A minibinder for an archaeal isoleucine patch enzyme

The target was an archaeal enzyme of the isoleucine patch superfamily (carbonic anhydrase/acetyltransferase).

Target sequence: MLYPFGDKKPSVPESTFIAETACVIGDVSIGEKSSIWFNSVVRGDRGKIIIGRGCNIQDSAVIHADESNVEIGNGVTIGHGCVMHGCLVKDNALIGMNATILHRAEIGESAIIGAGALVPPGHKIPANSVVFGIPCKHVRTTTEADLQIIKNTLKNYEELTEKYLKMKGKH

Starting binder sequence: GIDLSGKSLEEKMDFYRNISLDEFLADAYEVYAETGIELSPEKEREFRRFIEAQWRAYKADPMMGVILNIGEMTRAIAEQLRN

The predicted pose of the binder on its target:
């Protein structure tokens, strides 16, 4: 469901899938071929949220701009149950399920945040890093196998997006 | 410990979908013992709770276990709790 907030309303292209139980509110701009899955909340009521192309925001994620904007690049995977609050996430990053990314944090290109990790306010994760823990710490540099998993995940969600869009159009 | 080298991506994912909590804990504690790290009783309770949470996450999203296997995850947390 798309909701206005004041004079701001979500901008969502036809190629992007929004699940019927997802809530997208206010000043939110989403790129082409992205997807917002079931029970997720994307709320731009105190700041702007920009989500690039080819992103997948998996089930029950919360993305909130509260005085700090949220900027999510292209080809970003945000796993089930993630909490994203006023942060910057660069292209091709993978945010593991139940991770928490707090305000002013920056997630570098192709970085991987392990499941359940906490990225504290203002913390900057370098590109091509695998981090994990509470608070998160560096584990290792991403491998070619890791990058292939990121690509496979993006491809899987692109295919799911097309399937779900066709199902909505065929009622 | 569990060695998934040589398994396909789907085989690795199926492993995490089907692993019991007891098996997951046994592998994690085997790795923990190998580290030589000794945690206080309070920190060891935190360690165990974290491993149990990871088991739930890995069952729900097995790709996380393919990327950060039980050994890597266990060593990282044990080292973090030591500090």

All structures and effects here were computed rather than measured, with each swap judged by comparing predicted interfaces.

Swapping the binder's E to W at position 72 and I to W at position 77 was predicted to be unfavorable for binding. In the parent, meaning the best design so far, E72 formed a salt bridge with target R140, and I77 rested against target F132. The variant could not be placed reliably, perhaps because of the lost charge, the added bulk or both.

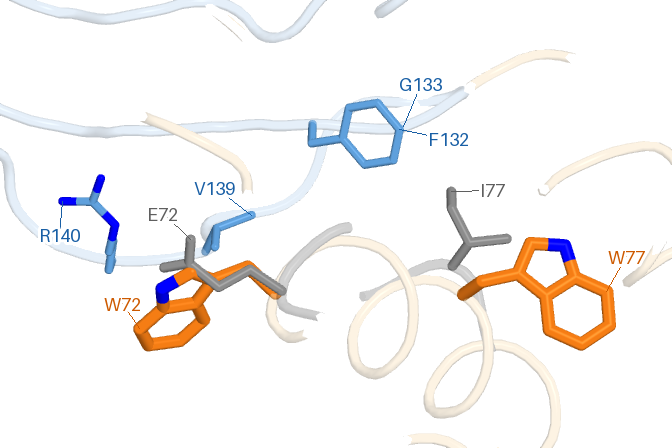
E to W at position 72 and I to W at position 77 near target R140 and F132, with old side chains gray, new ones orange and target residues blue. Throughout, dashed lines are the polar contacts of just the one model drawn; some don't hold up in repeat predictions, and the text doesn't count them.

Introducing M to K at position 64 and Q to Y at position 80 sharply decreased predicted affinity. M64 had lain against target G96 and A115, while Q80 hydrogen-bonded to the backbone of target P135. Burying a lysine could be costly, but no dependable complex emerged and neither swap was tried alone.

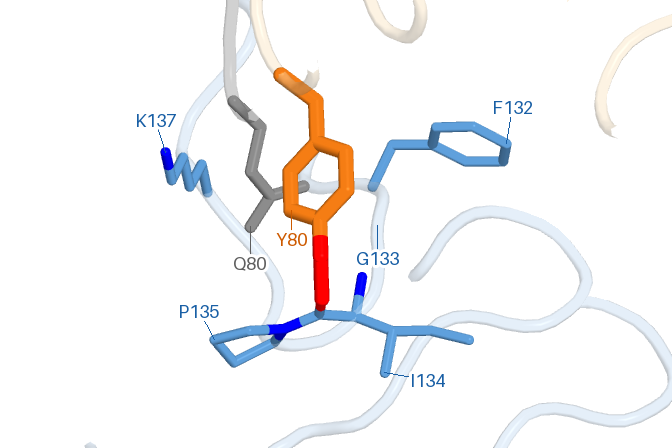
Q to Y at position 80, near target I134 and P135.

Consider K to Q at position 12, which left modelled binding about the same. Neither side chain, in the binder's first helix, made steady contact with the target, and the parent was kept.

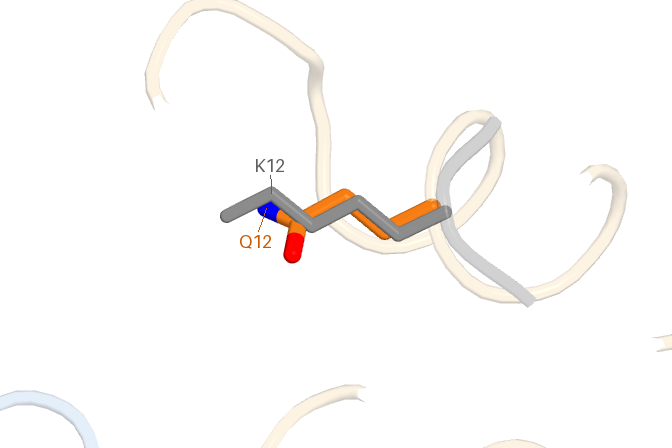
K to Q at position 12, with no target residue nearby.

As far as predicted binding went, Y to F at position 16 was highly detrimental. Y16, also in the first helix, had no lasting target contact, so the contacts did not explain why removing its hydroxyl left the binder's placement uncertain.

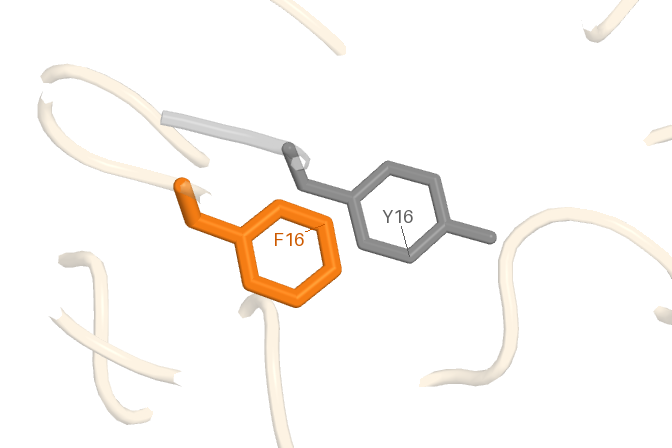
Y to F at position 16, with no target residue in range.

Swapping M to T at position 63 and M to N at position 73 was strongly unfavorable for computed binding. M63 had touched target I149, and M73 target F132. The variant found no clear binding position, possibly because shorter, polar side chains covered these hydrophobic residues poorly.

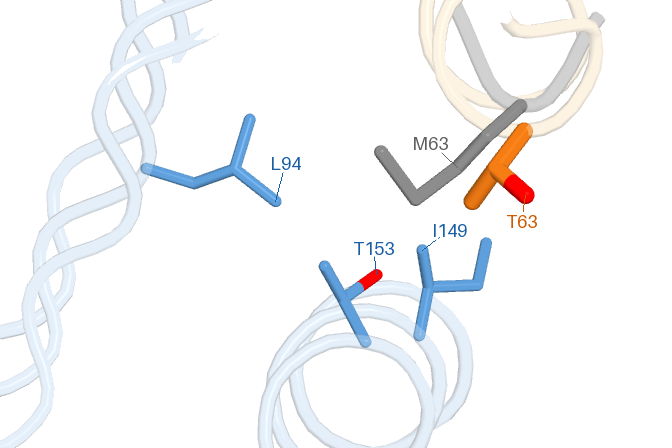
M to T at position 63, near target L94, I149 and T153.

Introducing F to H at position 50 left predicted affinity essentially unchanged, and the swap was not kept. In the third helix, F50 had leaned on target I134, which histidine only grazed. New contacts from binder L9 to target I149 and binder L68 to target V139 may have compensated.

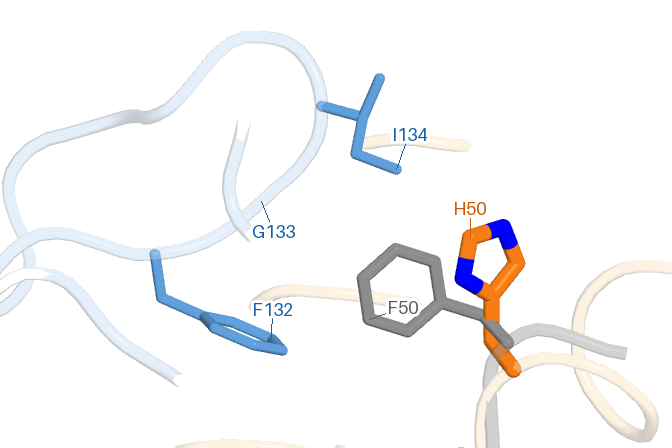
F to H at position 50, beside target F132, G133 and I134.

Consider I to M at position 67, which worsened modelled binding. From the fourth helix, I67 had nestled against target I112 and I149, its backbone hydrogen-bonded to target R140. The variant's placement was unreliable, suggesting that flexible methionine fitted this spot less well than branched isoleucine.

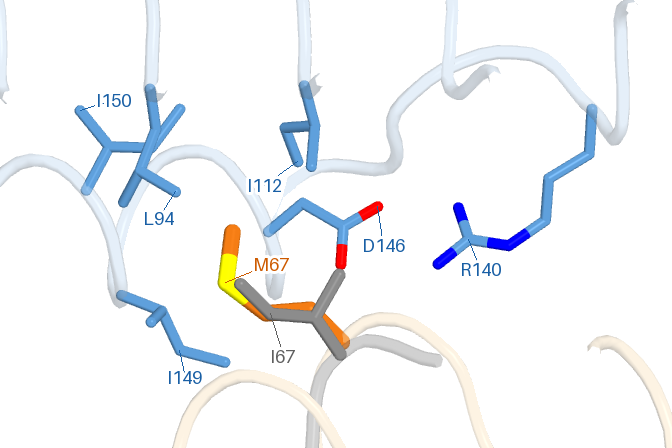
I to M at position 67, among target I112, R140 and I149.

For predicted binding, D to E at position 27 with A to L at position 60 was beneficial, and this variant became the parent. Position 27 had no steady target contact before or after, while position 60 met target M97 in both designs. Leucine plausibly covered that methionine better, though the swaps were never separated.

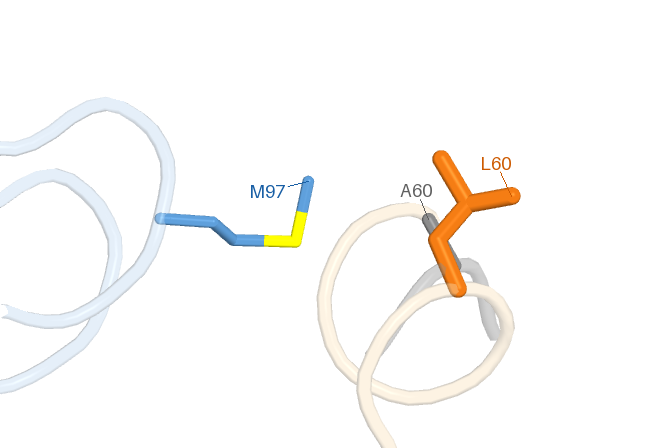
A to L at position 60, beside target M97.

Swapping Q to L at position 54 and D to L at position 61 was predicted to be very unfavorable for binding. Q54 had pressed against target F132, and D61, in a loop, had brushed target M97. Both swaps removed polar groups, but without a trustworthy complex the cause stayed unclear.

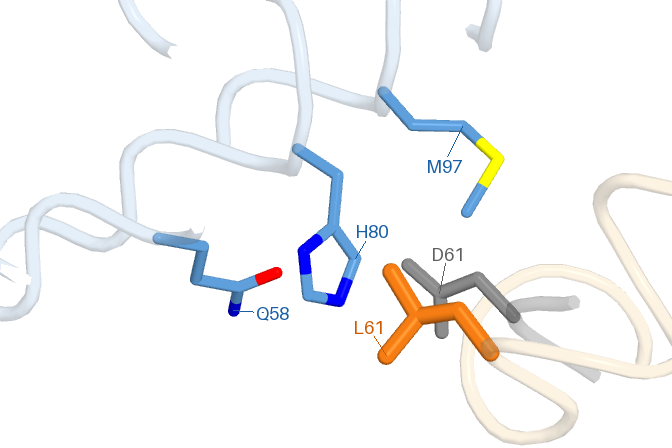
D to L at position 61, near target Q58, H80 and M97.

Introducing I to K at position 67 greatly decreased expected affinity and left the binding position unresolved. Isoleucine had sat against target I112 and I149, where a charged lysine would probably have to shed water with little in return.

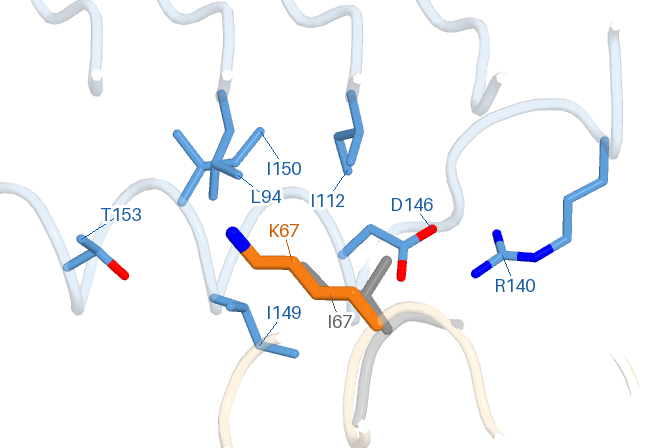
I to K at position 67, overlaid on the parent's pose near target I112, R140 and I149.

Consider Y to F at position 16 again, which in this parent left modelled binding about level and was not adopted. Neither residue held a target contact. Elsewhere, binder L9 gained target I149 and binder L68 gained target V139, while binder M64 lost target G96 and A115.

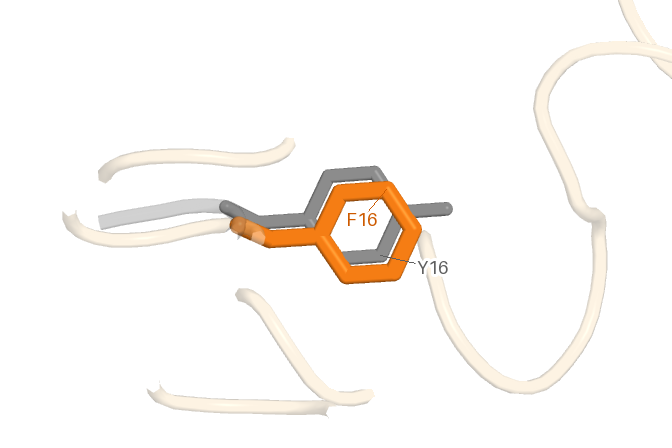
Y to F at position 16, with no target residue close enough to draw.

As far as computed binding went, F to W at position 50 was beneficial, giving a new parent. Phenylalanine had contacted target F132 and I134, whereas tryptophan lay on F132 and G133. Binder L9 and A76 picked up target I149 and F132 respectively, and binder M64 left target G96 and A115. The gain may have reflected these wider shifts as much as the larger ring.

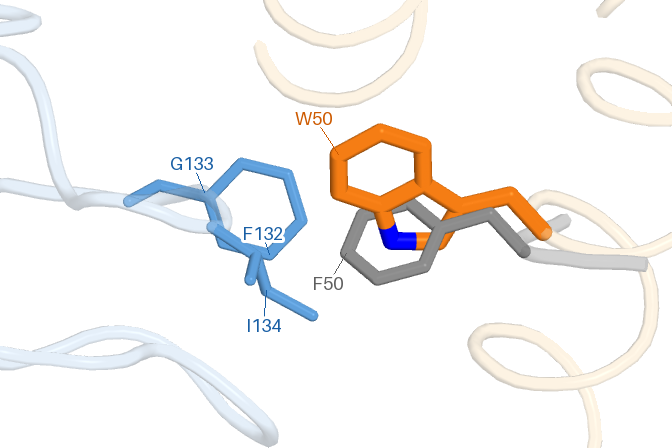
F to W at position 50, beside target F132, G133 and I134.

Swapping Y to F at position 16 in this new parent was neutral for predicted binding. Again neither residue engaged the target steadily, and tyrosine stayed. The earlier penalty apparently depended on the surrounding design.

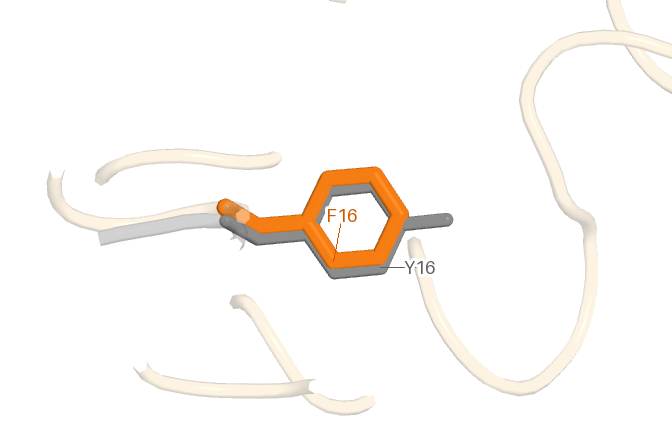
Y to F at position 16, with no target residue nearby.

Introducing W to R at position 50 left predicted affinity about the same, so tryptophan was retained. Arginine gave up target F132 and G133 and only skimmed I134. Binder M64 gained target L94 and G96, while binder Q54 lost its hydrogen bond to the backbone of target A115. An aromatic ring at position 50 therefore seemed dispensable.

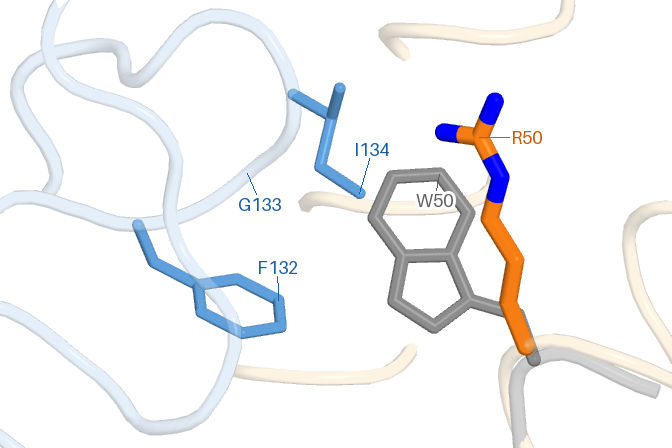
W to R at position 50, beside target F132, G133 and I134.

Consider L to W at position 68, which made modelled binding much worse. L68, in the loop between the fourth and fifth helices, had fitted against target F132 and V139. Tryptophan may have been too large there, although no reliable structure showed a clash.

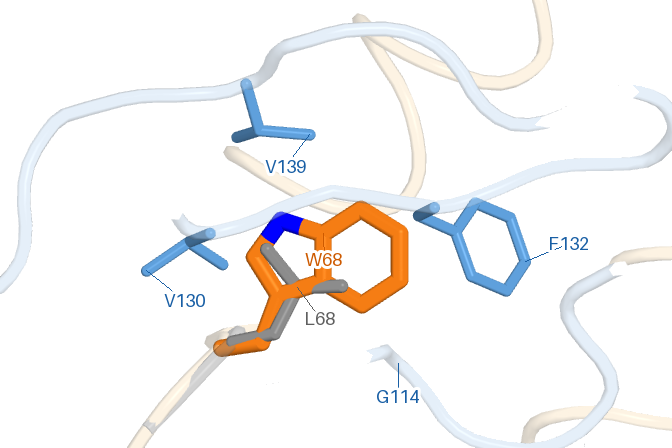
L to W at position 68, near target V130, F132 and V139.

For predicted binding, D to V at position 61 with M to T at position 64 was severely detrimental. Valine settled against target M97, which aspartate had hardly reached. However, M64 had contacted target G114, and threonine only grazed target M97 and A115. Binder I67 gained target L94, and binder L9 lost target I149. Losing methionine's reach was a plausible cause, but valine could not be ruled out.

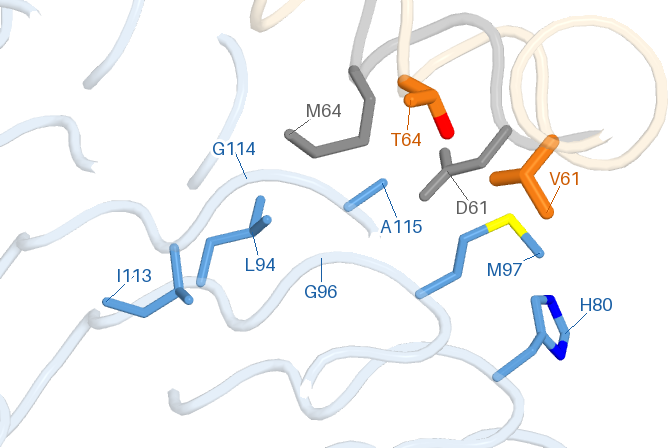
D to V at position 61 and M to T at position 64, near target M97, G114 and A115.

Swapping L to I at position 68 was unfavorable for computed binding. Isoleucine met target V130 instead of F132 and V139, and binder Q54 lost its hydrogen bond to target A115. That bond had disappeared before without penalty, so side-chain shape seemed the likelier explanation.

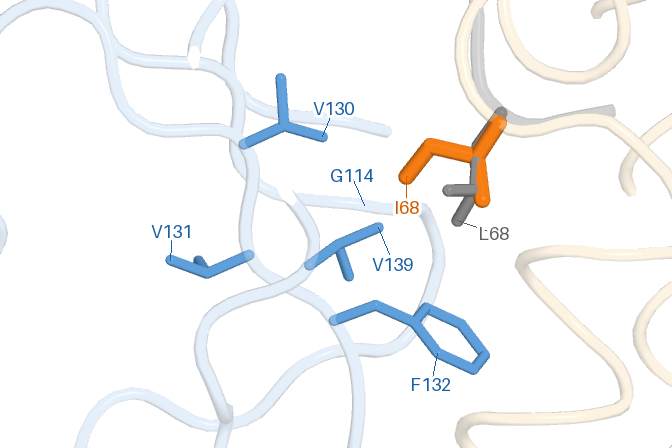
L to I at position 68, near target V130, F132 and V139.

Introducing M to A at position 63 increased predicted affinity, and the swap was kept. Methionine had rested on target I149, which alanine scarcely reached, but neighboring binder M64 gained target I112. The smaller residue may have let the fourth helix seat better.

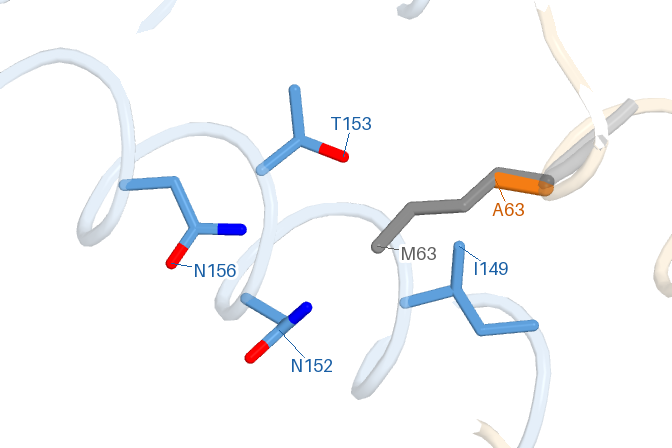
M to A at position 63, near target I149, N152 and T153.

That variant was the best overall, with far better predicted binding than the start and a confidently modelled interface. It carried D to E at position 27, F to W at position 50, A to L at position 60 and M to A at position 63.

Final binder sequence: GIDLSGKSLEEKMDFYRNISLDEFLAEAYEVYAETGIELSPEKEREFRRWIEAQWRAYKLDPAMGVILNIGEMTRAIAEQLRN

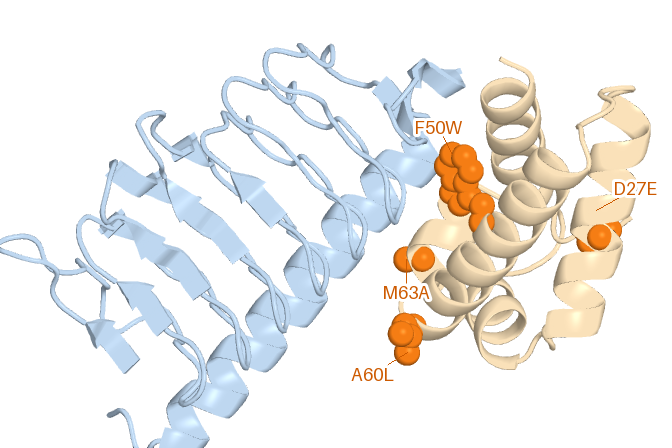
The final complex, with the target pale blue, the binder pale orange and side chains that differ from the start as orange spheres.

The predictions favored a mostly hydrophobic face with carefully matched shapes. The clearest preferences were isoleucine at binder position 67, against target I112 and I149, and leucine at 68, against target F132 and V139. Binder W50, Q54, M73, A76 and I77 also surrounded F132, although position 50 tolerated quite different residues. Binder A57 and L60 covered target M97, and a long, nonpolar M64 beside a small A63 reached target L94, I112 and G114.

Polar contacts completed the modelled interface: binder E72 paired with target R140, the backbone of binder I67 bonded to that same arginine, and binder Q54 and Q80 bonded to the target backbone. The predictions argued against charge or a flexible chain at 67, and against extra bulk or different branching at 68. More tentatively, since these swaps came in pairs, they disfavored polar residues at 64 and 73, hydrophobic replacements at 54 and 61, and large aromatics at 72, 77 and 80.